# Variants of a minibinder against a carbon-monoxide dehydrogenase subunit

The target was the small subunit of carbon-monoxide dehydrogenase from Thermotogae.

Target sequence: MKIKFTLNGQTIERDVPVYKRALDFLRDDLKITSVKEGCGEGECGACTIIVNGKNVHSCLMLAVELDGKEVITLEGIKDPIKDAYVEAGAIQCGFCTPGFIVSTKVLLDKNSNPSEEEIKEALEGNLCRCTGYIKIIDAVKIASSKIKGSEKND

Starting binder, the first reference: GSFEDDFDEMLDKANDEKNMIAIAKFFPKLFEKYPKVKNMKKVLKVMKKLIKKAKKHARSKHGKEIVERMERAYDILAKYLEEEENS

Predicted structure:
Amino acid sequence: MKIKFTLNGQTIERDVPVYKRALDFLRDDLKITSVKEGCGEGECGACTIIVNGKNVHSCLMLAVELDGKEVITLEGIKDPIKDAYVEAGAIQCGFCTPGFIVSTKVLLDKNSNPSEEEIKEALEGNLCRCTGYIKIIDAVKIASSKIKGSEKND
Amino acid sequence: GSFEDDFDEMLDKANDEKNMIAIAKFFPKLFEKYPKVKNMKKVLKVMKKLIKKAKKHARSKHGKEIVERMERAYDILAKYLEEEENS
């Protein structure tokens, strides 16, 4: 089945099996290895991507569902969110980190100054067994500050 | 066993939300393993039964998300199969 979509600002056209998972397509066919499979069940969020501005678990969707969509992965995020995660000490093994960064991007695009409870709600679809949530919350707050500072100074 | 025997066991085990979630992640792999049209019809038939049973047991936000994803995948695959039969 032929699909056409935007990935990180680039137009992608591919012929994919109708049954292929979005996760497997992104990793194996397009070599986007920041998208990871943790649980494969939509629990851990290691596979999280942005589709039309909304974070979704790519392990739970078919690649053909990307047709006509705008898709953003970690590689397409220009905001200094990863720097904020490093600064907060919120990266241990790094396996879960891309999913958290993606979900953080979605949150901060909608709410530039989220409360701690709003952060917890936005990240409920992401689990990390290596990194404590306190450090992840700090990373989001630092990312908020970095994005605001960048916008003021251009 | 057969596809039907394996999937009858899955239907019996789809009696709580945890088992339903575990079963749902195998469907893309089953379609990948059995890509021929006649086999896809069998998988879709079982998937429809599993969706019906999963709706009875989905309680959490996560479980309801899984049912929604299974329904969407079923609709896409069923439409594809109809188009292949008519072409």

However plausible they seem, all structures and binding effects described here were computed, not measured.

## 1. Glu32Phe and Tyr80Leu

The binder's Glu32, in helix 2, lay against target Tyr19, and its Tyr80, in helix 4, against target Val18. Together the mutations were predicted to destabilize the complex severely. No reliable binding arrangement emerged, and neither could be blamed individually.

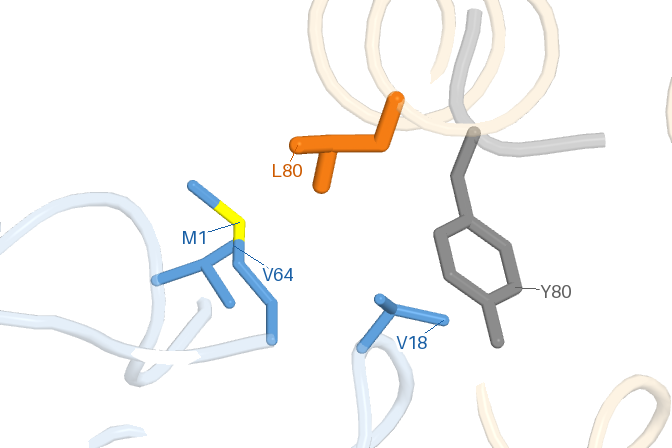
Tyr80Leu with target Met1, Val18 and Val64; close-ups show old side chains in gray, new ones in orange and target residues in blue. These views use one predicted model apiece and draw its polar contacts as dashes; a bond that most other predictions lack is treated as absent in the text.

## 2. Pro28Lys, His62Ser and Glu65His

Binder Pro28 touched target Arg21, while binder Glu65 grazed target His57 and Leu60. His62, in helix 4, contacted target Gly42 and Glu43 and hydrogen-bonded to the backbone of Glu41 and Gly42. Predicted binding was greatly reduced, and the binder could not be placed reliably. Serine's short reach or lysine's repulsion by Arg21 may have contributed.

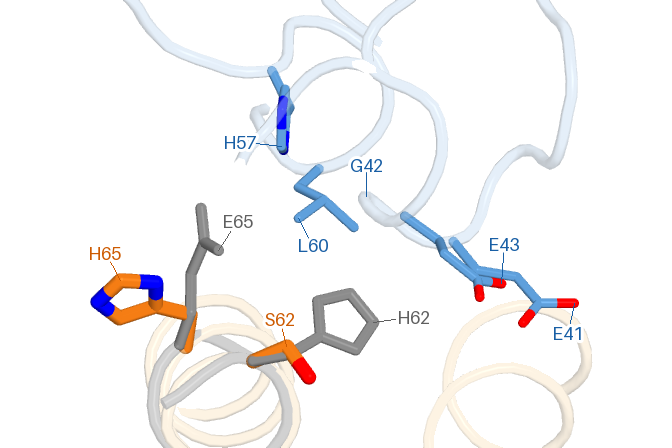
His62Ser and Glu65His, overlaid on the reference pose, with target Glu41, Gly42, Glu43, His57 and Leu60.

## 3. Phe31Leu and Glu65Tyr

Phe31, in helix 2, rested on target Tyr19; binder Glu65, in helix 4, only brushed target His57 and Leu60. Predicted binding improved, and this variant became the reference. Leu31 kept the Tyr19 contact, while Tyr65 packed against His57 and Leu60 and hydrogen-bonded to His57. Its ring plausibly covered this surface better than a carboxylate, although the mutations were not tested separately.

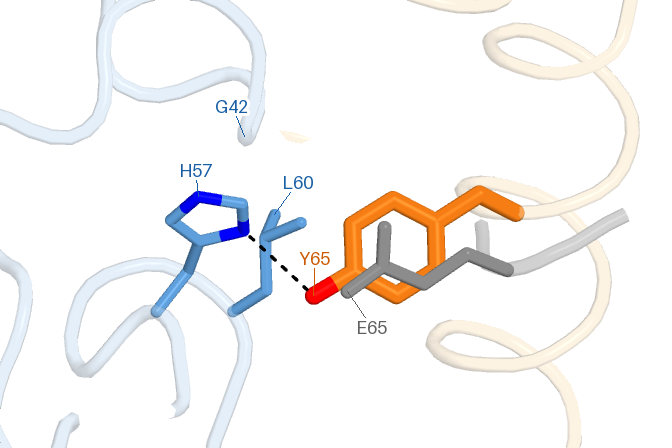
Glu65Tyr with target Gly42, His57 and Leu60.

## 4. Asp12Arg, Arg69Ser and Ala73Val

Asp12, in helix 1, had no lasting target contact. In helix 4, Arg69 packed against target Leu60, hydrogen-bonded to its backbone and paired with target Glu65, while Ala73 scarcely reached target Leu62. The combination was predicted to stabilize the complex and became the new reference.

Arg12 made no steady contact, Ser69 still touched Leu60, and Val73 packed against Leu62. Binder Arg72 took over the backbone hydrogen bond, perhaps compensating for the lost arginine, and Tyr80 gained contact with target Met1.

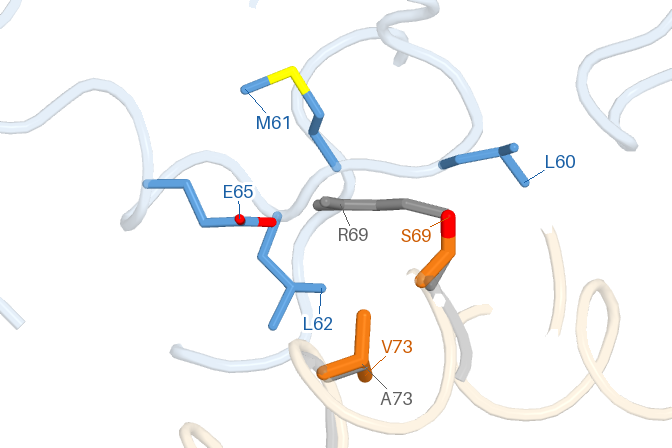
Arg69Ser and Ala73Val with target Leu60, Met61, Leu62 and Glu65.

## 5. Val73Ala

This reversion shortened the side chain resting on target Leu62. Predicted binding fell sharply, leaving no dependable pose. Valine's two extra methyl groups therefore appeared important in this background, probably for filling the space beside Leu62.

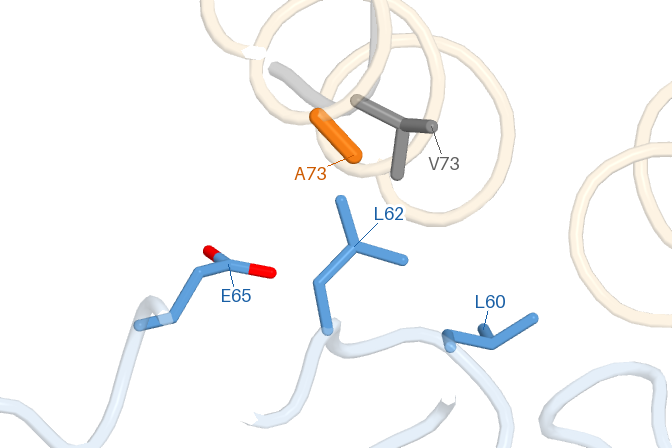
Val73Ala, overlaid on the reference pose, with target Leu60, Leu62 and Glu65.

## 6. Leu31Asp

Leu31 lay against target Tyr19. Aspartate was predicted to destabilize the complex. It still touched Tyr19, but binder Glu32 and Pro35 no longer did, and Tyr80 left target Met1. A carboxylate, costly to strip of water, probably suited the aromatic surface less well than leucine.

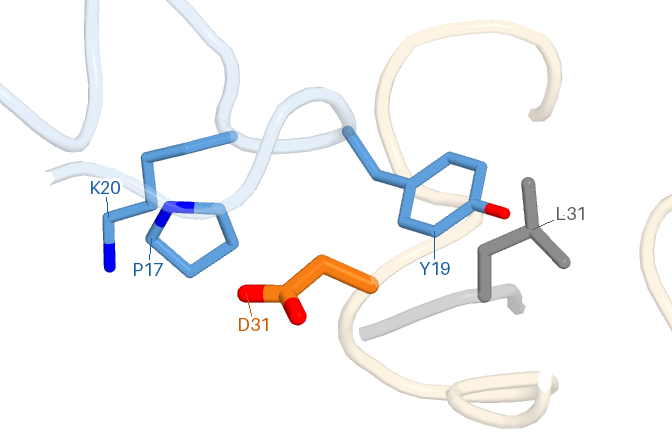
Leu31Asp with target Pro17, Tyr19 and Lys20.

## 7. Lys29Arg, His62Phe and Tyr80Gly

Binder Lys29 formed a salt bridge with target Glu37, close to the like-charged Arg21. His62 bonded to the backbone of target Glu41 and touched Glu43; Tyr80 covered target Met1 and Val18. A large loss of binding was predicted, with no credible pose. Phenylalanine cannot form histidine's hydrogen bond and glycine offers no side chain, so either could have contributed.

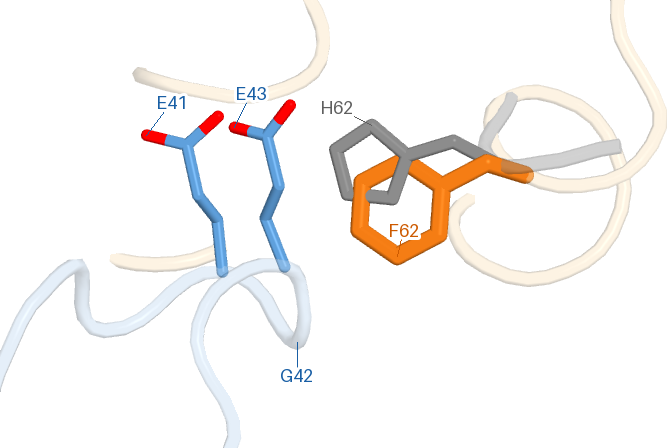
His62Phe, overlaid on the reference pose, with target Glu41, Gly42 and Glu43.

## 8. Lys25Tyr

From helix 2, Lys25 engaged a target loop, bonding to the Cys39 backbone, touching Gly40 and pairing with Glu41. Tyrosine was predicted to destabilize the complex strongly. The binder's position became uncertain; a flexible, positive side chain presumably suited this acidic loop better than a neutral ring.

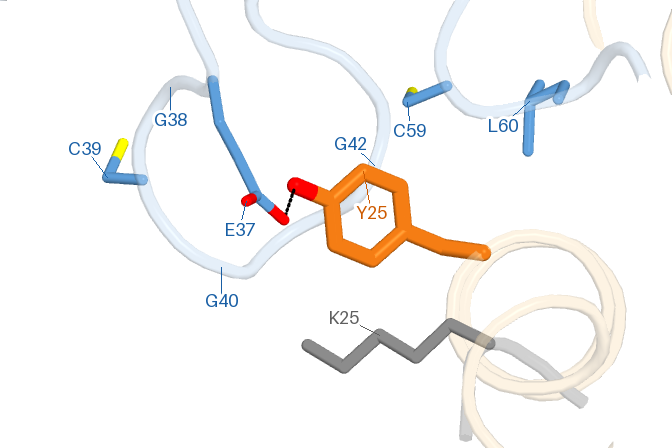
Lys25Tyr with target Glu37, Gly38, Cys39, Gly40, Gly42, Cys59 and Leu60.

## 9. Val73Thr and Tyr80Met

Val73 packed against target Leu62, and Tyr80 against target Met1 and Val18. Predicted binding was much reduced. Thr73 retained its contact, but Met80 made no steady one, and binder Leu77 lost Val18. Both the hydroxyl beside Leu62 and the missing ring could have weakened hydrophobic packing.

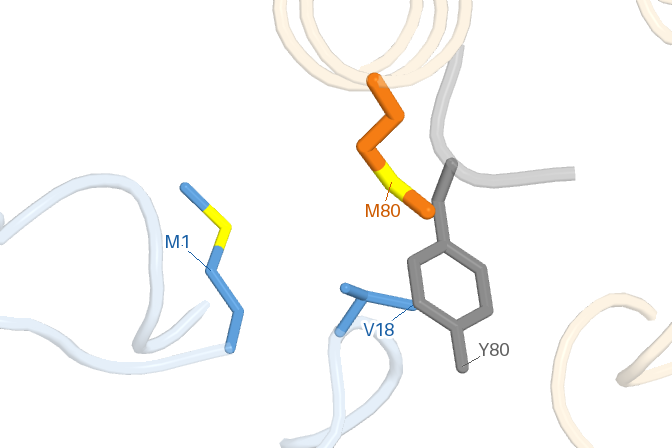
Tyr80Met with target Met1 and Val18.

## 10. Lys29His

Lys29, in helix 2, paired with target Glu37 near Arg21. With histidine, predicted binding was reduced. His29 had no lasting contact, and binder Leu77 and Tyr80 lost target Tyr19 and Met1, respectively. The salt bridge apparently outweighed any repulsion from Arg21.

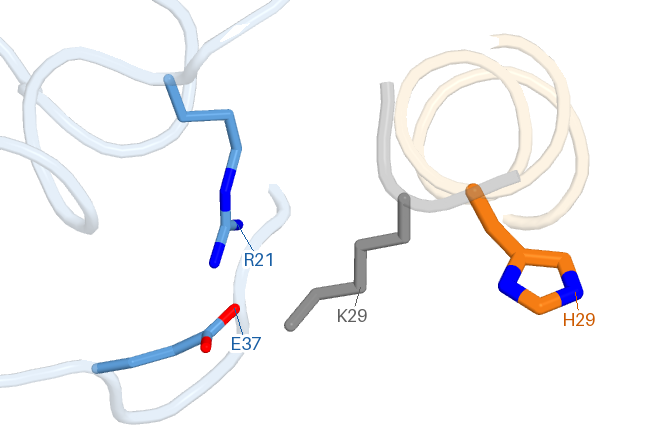
Lys29His with target Arg21 and Glu37.

## 11. Leu77Gln

Leu77, in helix 4, touched target Val18, Tyr19 and Leu62 at once. The mutation was predicted to destabilize the complex. The binder shifted and Gln77 held no steady contact, suggesting that a polar amide fitted this hydrophobic cluster poorly.

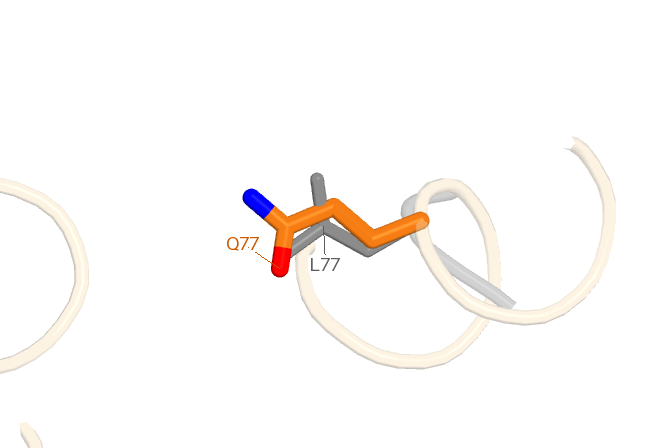
Leu77Gln, with the old binder overlaid on the new pose and no target residue near enough to draw.

## 12. Ile21Val

Ile21, in helix 2, lay against target Glu41. Removing one carbon improved predicted binding, and the variant was carried forward as the reference.

Val21 still touched Glu41. Binder His62 now bonded to the target's Gly42 backbone, Ile66 packed against Gly42, and Met70 reached target Leu60. Meanwhile, binder Lys25 and Lys61 lost their salt bridges to target Glu41 and Glu124, respectively. The smaller side chain may have let helix 4 settle more closely.

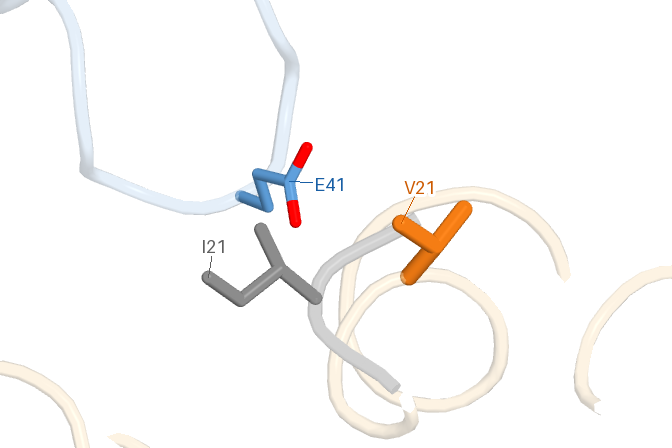
Ile21Val with target Glu41, the old binder overlaid on the new pose.

## 13. Pro28Ile and Lys45Arg

Pro28, in helix 2, touched target Arg21; Lys45, in helix 3, had no lasting contact. Predicted binding dropped steeply. Ile28 met target Leu62 instead, Arg45 made no steady contact, and binder Ile66 lost target Gly42. Replacing proline may have altered the helix's shape, though this mutation was not isolated.

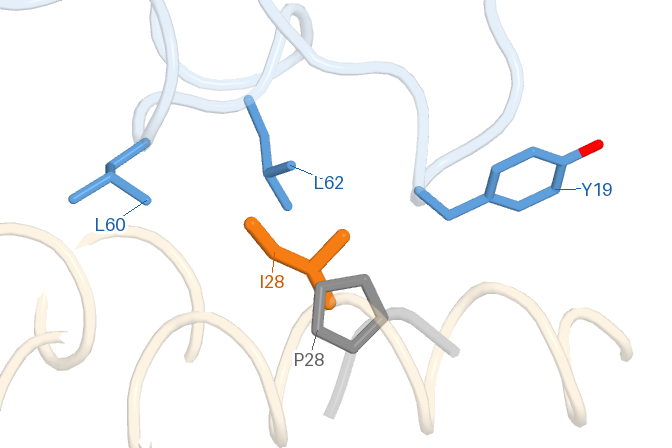
Pro28Ile with target Tyr19, Leu60 and Leu62, the old binder overlaid on the new pose.

## 14. Lys25Val, Lys45Arg and Lys79Glu

Lys25 now only skimmed target Arg21, Glu37, Cys39 and Gly40, while Lys45 and Lys79 had no steady partners. The three mutations were predicted to destabilize the complex. Val25 packed against Gly40, and the other two remained unengaged. These contacts did not explain the loss, though removing positive charge near the acidic loop may have mattered.

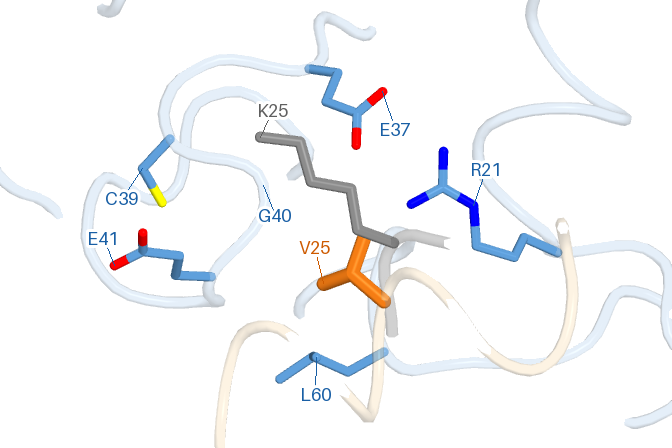
Lys25Val with target Arg21, Glu37, Cys39, Gly40, Glu41 and Leu60.

## 15. Pro28Ile, Ile66Val and Leu77Ile

Pro28 contacted target Arg21, Ile66 target Gly42 and Leu60, and Leu77 target Val18, Tyr19 and Leu62. Predicted binding was greatly reduced. Ile28 kept Arg21, but Val66 merely grazed Leu60 and Ile77 retained only Val18. Binder His62 and Tyr65 lost their hydrogen bonds to the target backbone, suggesting that helix 4 had loosened.

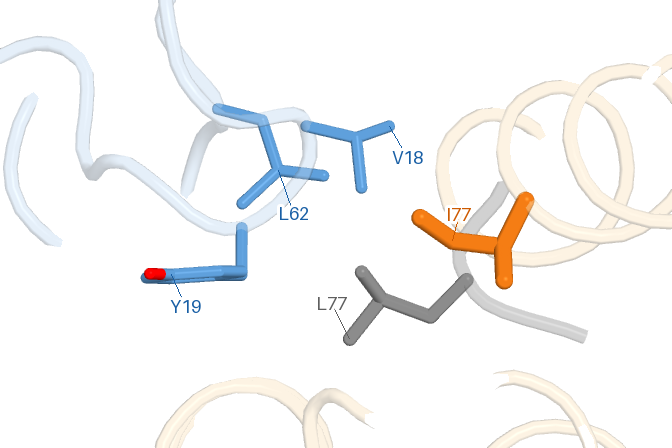
Leu77Ile with target Val18, Tyr19 and Leu62.

## 16. Leu77Ile

Here the residue bridging target Val18, Tyr19 and Leu62 was changed alone, to its isomer. Strong destabilization of the complex was predicted. Ile77 hardly reached Val18 and Leu62. Binder Tyr65 lost its bond to target His57, and His62 switched from target Gly42 to Glu41. Hydrophobicity alone seemed insufficient: leucine, branching farther from the backbone, probably fitted the cluster better.

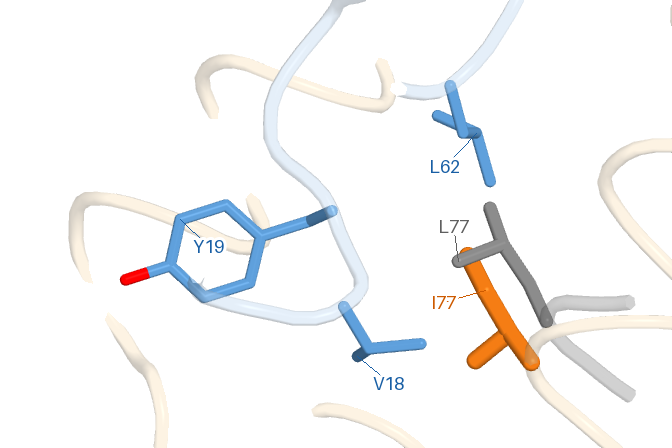
The single mutation Leu77Ile with target Val18, Tyr19 and Leu62.

## 17. His62Met

Binder His62 hydrogen-bonded to the backbone of target Gly42. Methionine reduced predicted binding. It packed against target Gly42, His57 and Leu60, but the binder moved, pulling Tyr65 off His57 and Ile66 off Gly42 and Leu60. The new packing apparently could not replace a directional hydrogen bond.

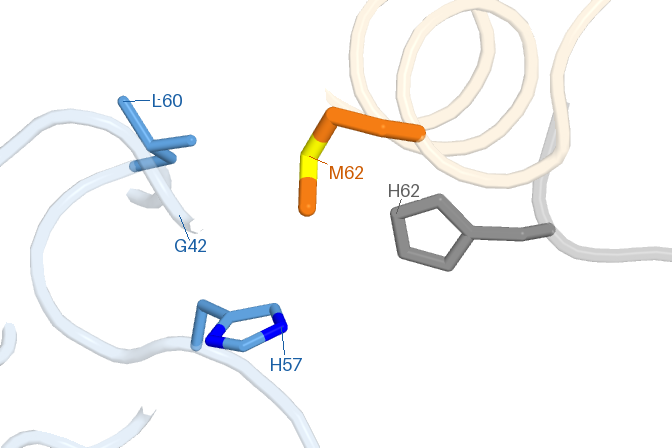
His62Met with target Gly42, His57 and Leu60, the old binder overlaid on the new pose.

## What the target wants from a binder

The best design was variant 12, carrying Asp12Arg, Ile21Val, Phe31Leu, Glu65Tyr, Arg69Ser and Ala73Val. Its predicted binding was greatly improved over the start, and its interface was modelled with confidence.

Final sequence: GSFEDDFDEMLRKANDEKNMVAIAKFFPKLLEKYPKVKNMKKVLKVMKKLIKKAKKHARSKHGKYIVESMERVYDILAKYLEEEENS

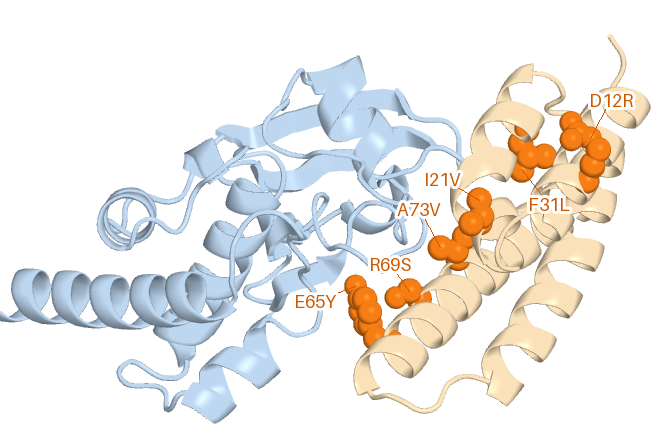
The final complex, with the target pale blue, the binder pale orange and side chains that differ from the start as orange spheres.

The predictions favored closely fitted hydrophobic side chains on helix 4: Val73 against target Leu62, and Leu77 among target Val18, Tyr19 and Leu62. Tyr80 covered target Met1 and Val18, and every variant replacing it fared far worse, though always with other mutations. Binder Tyr65, Ile66, Ser69 and Met70 surrounded target Leu60, while His62, Tyr65 and Arg72 hydrogen-bonded to the target backbone. Arg72 and Lys61 added salt bridges to target Glu65 and Glu121, respectively.

On helix 2, the predictions favored valine over isoleucine at 21, a nonpolar residue at 31 against target Tyr19, and retention of Pro28 beside target Arg21. They also supported lysines at 25 and 29, near the target's acidic loop, although neither held a steady contact in the final model.

The clearest changes to avoid, each predicted to reduce binding on its own, were alanine at 73, glutamine or isoleucine at 77, aspartate at 31, tyrosine at 25, histidine at 29 and methionine at 62.